# Designing a minibinder for the ribonuclease P protein component, swap by swap

The target is the bacterial ribonuclease P protein component: MPRRARLGRGTELTACWEEGRKLRTPSLDLAWRANQAGHPRLGIVVPRFQQTAVARNRLRRRLREVLRRGPLHTLPPVDLVVRAKRTAYAASFAVLRAELTEATARIA

The starting binder is: QEVEFKVPGREDADYYAAIDGDYIIFTAVRKDPNNPDEIIEFDQAFPGPIDEEHFKSSLEEFLAFKNN

Here is the predicted structure of the unmutated complex.
Amino acid sequence: MPRRARLGRGTELTACWEEGRKLRTPSLDLAWRANQAGHPRLGIVVPRFQQTAVARNRLRRRLREVLRRGPLHTLPPVDLVVRAKRTAYAASFAVLRAELTEATARIA
Amino acid sequence: QEVEFKVPGREDADYYAAIDGDYIIFTAVRKDPNNPDEIIEFDQAFPGPIDEEHFKSSLEEFLAFKNN
């Protein structure tokens, strides 16, 4: 394993996926673990899945909007990574909000 | 309502700041260097007084995190 990959880049995202608790929804994969920062830290990962850059940015912004309006303020001090599945591109904002709200309520 | 800003030495990311109630929120958006087809966003909210001193200390903490 390259040393640079393990230390300098994406280390906290990898730690969530390898060591964290995992939750799955129809549109999203979530991973989380406690942190030492004293407040939540959020990662949003949006794979392209052959979509346009415009569609990818729109989905990223919608996920951010949902997370900022609730979970960012109410979660315990965890690192949380949300990865969009291919199906997230077709999901309505209301569906993404419902999935994230339910999933993050389980993080306590 | 977000304000975009640049961080010298971190030109691979776009940075944003926003005020949401009693929180200062910092955001970093970048392509994954190992998978440039993926966009990764990191958000942190910092509770506390909305003033210049808290803004600066919160930004320093935000930028100290390896992924931001």

All structures and binding effects here are computational predictions, not experimental measurements.

## Step 1: Should A18→W be avoided?

The binder's A18, on strand 2, only grazes target R68.

Prediction: Not necessarily; it is about neutral. Tryptophan rests against R68, but the binder's I25 loses its contact with that arginine, so one contact may simply replace another. The starting design remains the running best.

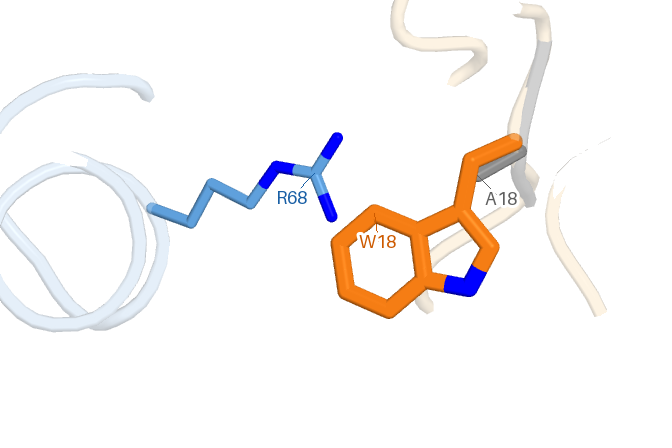
A18→W beside target R68, with the old side chain in gray, the new one in orange and the target in blue. Only one of the repeated predictions is pictured each time, with dashes for its possible hydrogen bonds; the discussion ignores those that don't recur across predictions.

## Step 2: Do I39→V and D43→E leave binding intact?

Both sit on binder strand 4, which pairs with a target strand. I39 makes a backbone hydrogen bond with target V46 and touches R56. D43 pairs with target L42, touches R64 and forms a salt bridge with R68.

Prediction: No, they impair it severely. No reliable bound structure emerges, so the contacts cannot tell us which swap is responsible.

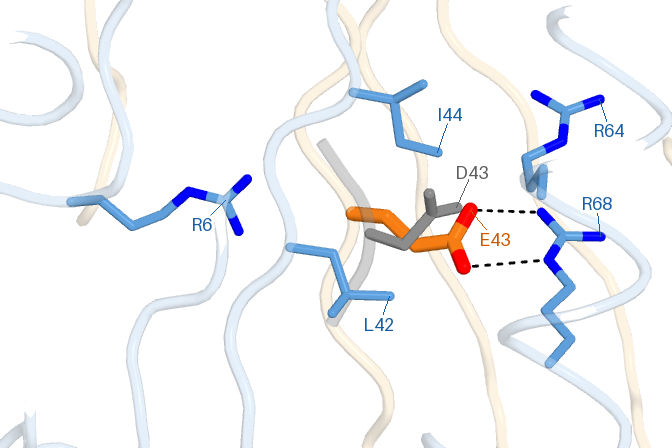
D43→E among target R6, L42, I44, R64 and R68.

## Step 3: What is the expected effect of T27→E and E41→M?

Binder T27, on strand 3, hydrogen-bonds to target R68. E41, on strand 4, pairs with target I44 and forms salt bridges with R60 and R64.

Prediction: They are expected to diminish binding sharply. The binder finds no convincing placement. Methionine cannot balance the two arginines, a plausible cause, though T27→E may contribute.

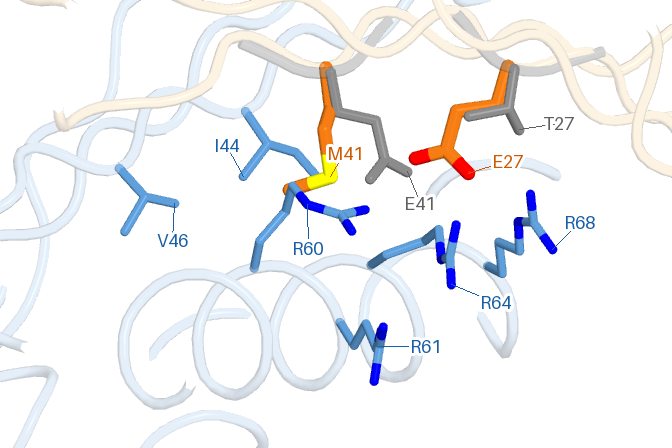
T27→E and E41→M overlaid on the earlier pose, near target I44, R60, R64 and R68.

## Step 4: In which direction does Y23→F push binding?

Binder Y23, on strand 3, leans against target H73.

Prediction: Steeply downward. Only a hydroxyl group is removed, yet the binding mode becomes uncertain. The contact with H73 does not explain so large an effect.

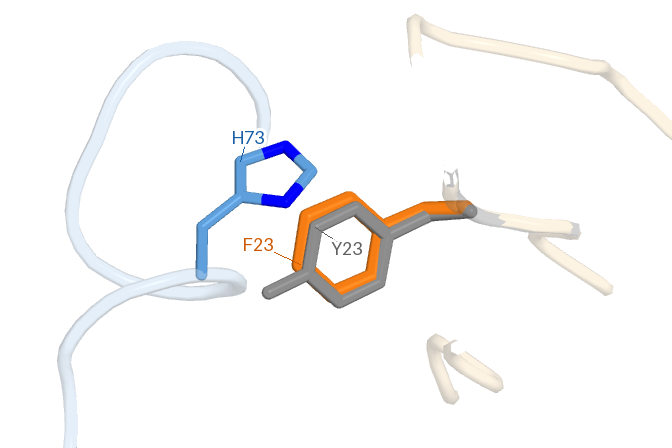
Y23→F overlaid on the earlier pose, beside target H73.

## Step 5: Should D32→N be avoided?

D32 lies in a binder loop and has no lasting contact with the target.

Prediction: No, it boosts binding. Asparagine makes no steady contact either, so the cause is unclear; an effect on loop shape is one possibility. D32→N joins the running best.

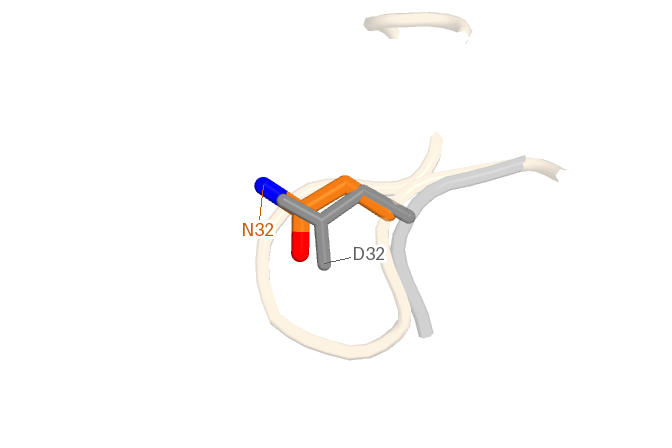
D32→N, with no target residue close enough to draw.

## Step 6: Does E38→D leave binding intact?

Binder E38, on strand 4, lies against target V45 and P47 and forms a salt bridge with R83.

Prediction: No, it weakens binding greatly, leaving no dependable model of the complex. The charge is unchanged, which suggests that glutamate's extra length is needed to reach R83 and cover the nonpolar pair.

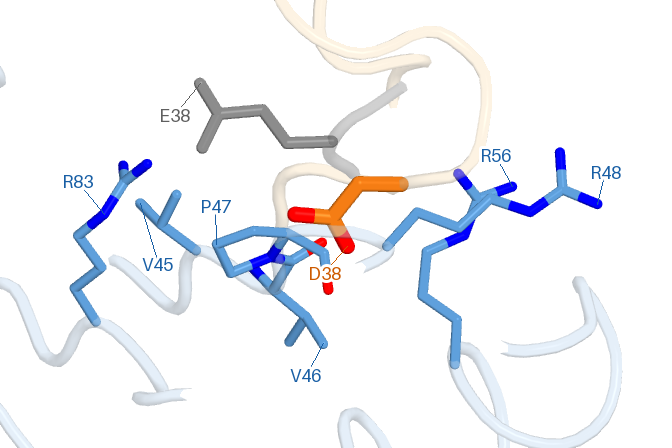
E38→D overlaid on the earlier pose, near target V45, P47 and R83.

## Step 7: What is the expected effect of D43→E and K66→V?

Binder D43 pairs with the backbone of target L42. K66, on the binder's helix, forms a salt bridge with target E12.

Prediction: They are expected to enhance binding, and both are carried forward. E43 keeps the backbone bond, touches target R64 and forms a salt bridge with R68. V66 merely brushes target R9 and G10. A longer acid and one less positive charge may suit this arginine-rich surface, but the credit cannot be divided. The result also casts suspicion on I39→V in step 2.

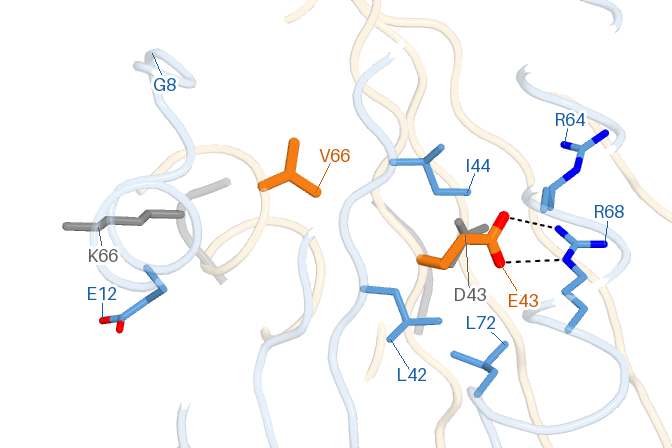
D43→E and K66→V with target E12, L42, R64 and R68.

## Step 8: In which direction do I25→D and N35→Q push binding?

Binder I25, on strand 3, now sits against target L72, while N35, in a binder loop, has no regular partner.

Prediction: Far downward. The variant has no trustworthy bound pose. Putting a charge beside leucine is the likelier problem, though neither swap is tested alone.

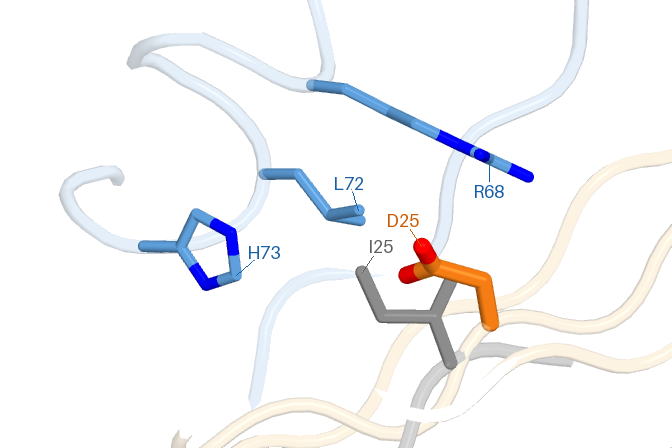
I25→D overlaid on the earlier pose, near target R68, L72 and H73.

## Step 9: Should E41→W and F65→S be avoided?

Binder E41 pairs with target I44 and bridges R60 and R64. F65, on the binder's helix, contacts target L13 and R41.

Prediction: Yes, binding drops heavily, and no clear docking remains. Losing either the acid or the aromatic ring could account for it. As in step 3, replacing E41 accompanies a large loss.

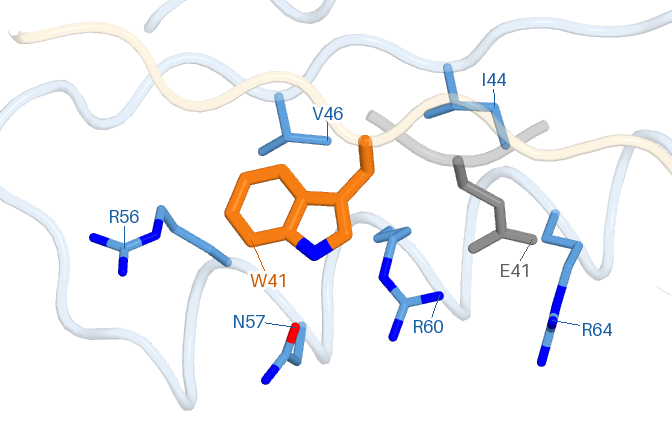
E41→W among target I44, R56, R60 and R64.

## Step 10: Does F42→T leave binding intact?

Binder F42, on strand 4, presses against target L13.

Prediction: No, it impairs binding badly. The complex cannot be modelled with confidence. Threonine generally suits strands, but it is probably too small and polar to replace a ring against leucine.

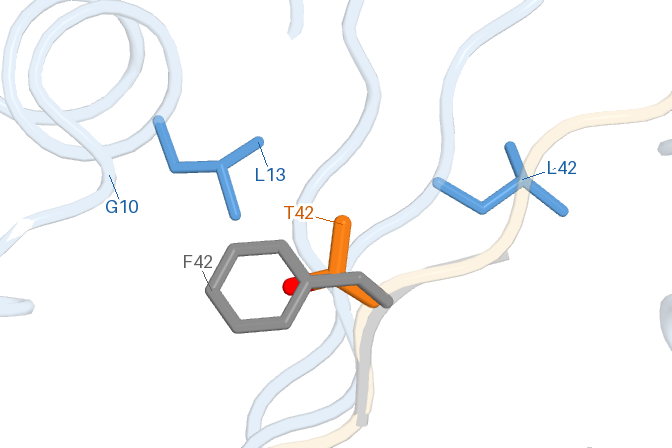
F42→T overlaid on the earlier pose, near target G10, L13 and L42.

## Step 11: What is the expected effect of Q44→P and N67→Q?

Binder Q44, on strand 4, touches target R41. N67, on the binder's helix, skims target R9.

Prediction: They are expected to diminish binding greatly. P44 still touches R41 and Q67 grazes target R6. A few contacts appear elsewhere, while binder I25 loses target L72. Proline lacks a backbone NH and may distort the pairing strand, although its effect is not isolated.

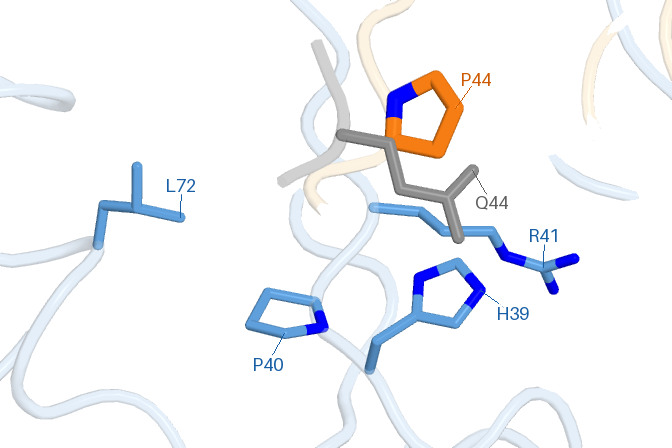
Q44→P with target H39, P40, R41 and L72.

## Step 12: In which direction does I39→F push binding?

Binder I39 hydrogen-bonds to the backbone of target V46 and nestles against V46 and R56.

Prediction: Sharply downward. Phenylalanine keeps R56 but loses both interactions with V46, while binder Q44 picks up target H39. The bulky ring probably pries this end of the paired strands apart.

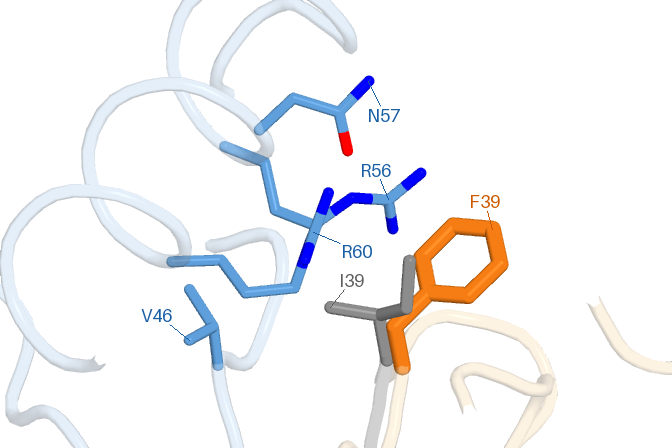
I39→F among target V46, R56, N57 and R60.

## Step 13: Should F65→W be avoided?

Binder F65 rests on target L13 and R41.

Prediction: No, it strengthens binding. Tryptophan keeps both partners and adds target E12. Elsewhere, binder E43 gains packing against target R68, and binder Q44 hydrogen-bonds to target H39. The broader ring seems to cover this patch more fully. F65→W enters the running best.

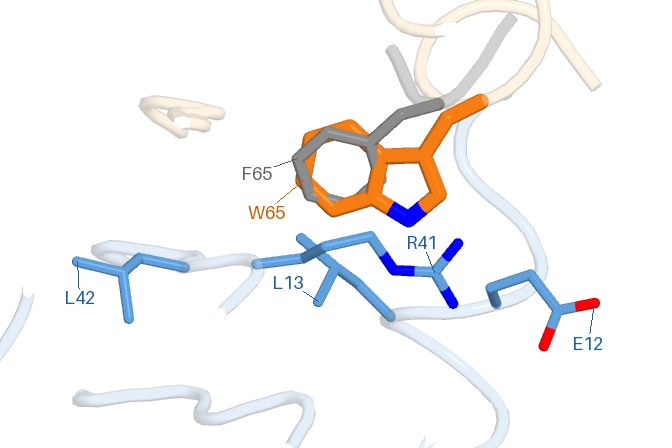
F65→W with target E12, L13, R41 and L42.

## Step 14: Do N32→H and F46→S leave binding intact?

In the running best, binder N32 now hydrogen-bonds to the backbone of target R6 and touches L7. Binder F46, on strand 4, lies against target H39.

Prediction: No, they impair it severely. Neither new residue holds on to the target, and the salt bridge from binder E2 to target R64 is among the other losses. Each swap removes contacts, so either could be responsible.

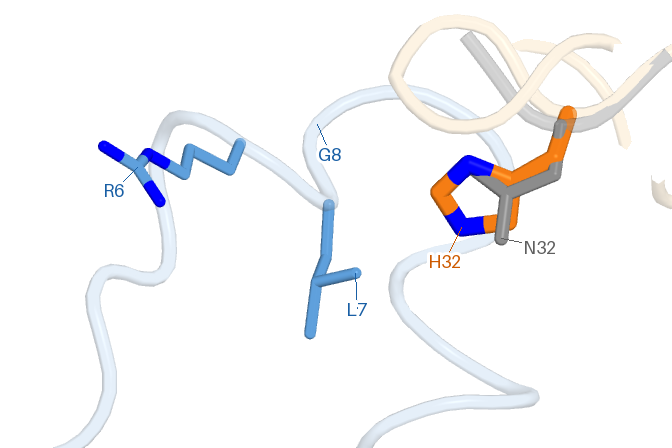
N32→H beside target R6, L7 and G8.

## Step 15: What is the expected effect of W65→Y?

Binder W65 spans target E12, L13 and R41.

Prediction: It is expected to diminish binding sharply. Tyrosine retains E12 and R41 but loses L13, and binder R30 and N68 lose hydrogen bonds to the target's N-terminal loop. Both phenylalanine and tryptophan reach L13, so tyrosine's polar hydroxyl may shift the ring away from that leucine.

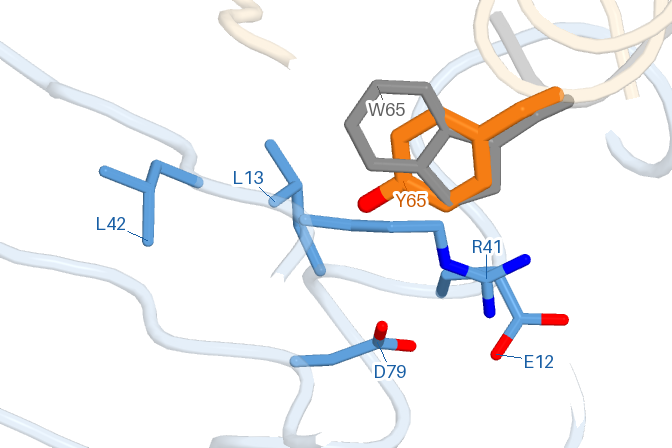
W65→Y with target E12, L13, R41, L42 and D79.

## Step 16: In which direction do R30→N and W65→M push binding?

Binder R30, on strand 3, hydrogen-bonds to the backbone of target L7 and R9. W65 covers target E12, L13 and R41.

Prediction: Far downward. N30 has no stable partner, M65 keeps only R41, and binder N32 and P33 lose contacts with the target loop. Shorter reach at position 30 and less surface at 65 may both matter.

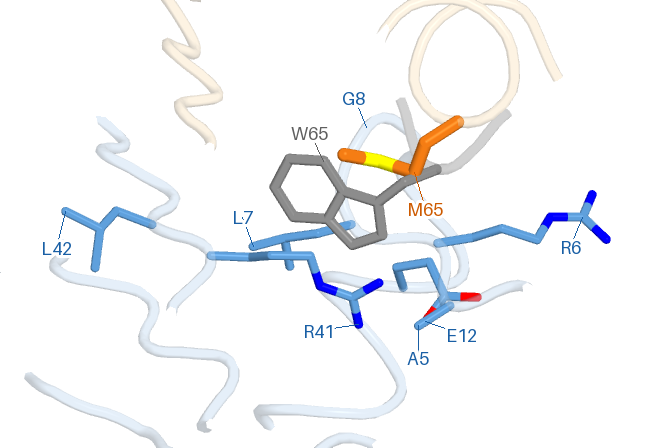
W65→M with target R6, L7, G8, E12 and R41.

## Step 17: Should Y23→M be avoided?

Binder Y23 still leans against target H73.

Prediction: Not necessarily; binding is about the same, and the running best keeps tyrosine. Methionine touches both L72 and H73 on the target, perhaps thanks to its flexibility. The hydroxyl therefore looks dispensable here, which leaves step 4 unexplained.

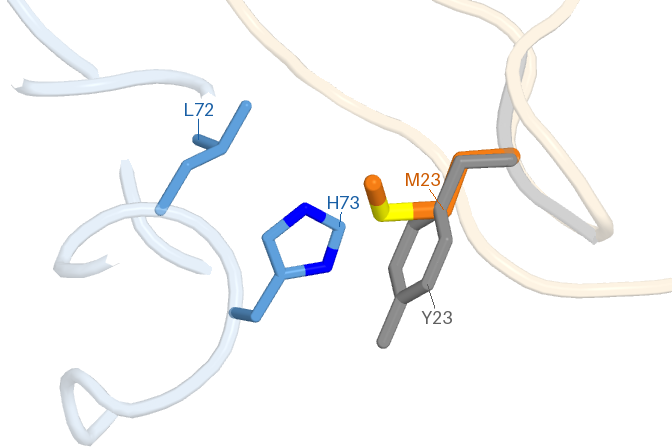
Y23→M beside target L72 and H73.

## What this target wants from a binder

The best design of the series carries D32→N, D43→E, F65→W and K66→V. It is predicted to bind far better than the start, with a confidently modelled interface.

Its sequence is: QEVEFKVPGREDADYYAAIDGDYIIFTAVRKNPNNPDEIIEFEQAFPGPIDEEHFKSSLEEFLAWVNN

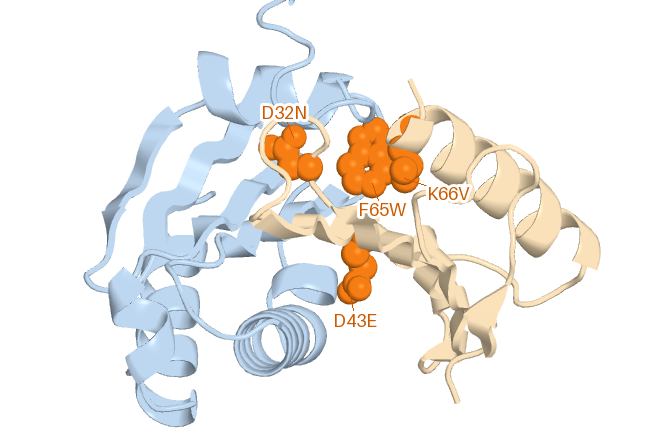
The final complex, with the target in pale blue, the binder in pale orange and side chains that differ from the start as orange spheres.

The predictions favor a binder strand that pairs with the target's backbone, joining binder positions 39, 41 and 43 to target V46, I44 and L42. Along it, they favor glutamates at 38, 41 and 43, facing target R83, R60 and R68 respectively. Only E38 is tested alone, and there length appears to matter as well as charge.

They also favor closely fitted nonpolar side chains on the binder: isoleucine at 39, and phenylalanine at 42 and tryptophan at 65 against target L13. Position 23 accepts tyrosine or methionine. Binder R30 and N32 supply hydrogen bonds to the target's N-terminal loop, while I25 and F46 add packing, though the evidence for R30, I25 and F46 comes from paired swaps.

The predictions argue against phenylalanine at binder position 23 or 39, aspartate at 38, threonine at 42 and tyrosine at 65. With less certainty, they also disfavor aspartate at 25, valine at 39, proline at 44 and giving up the acid at 41.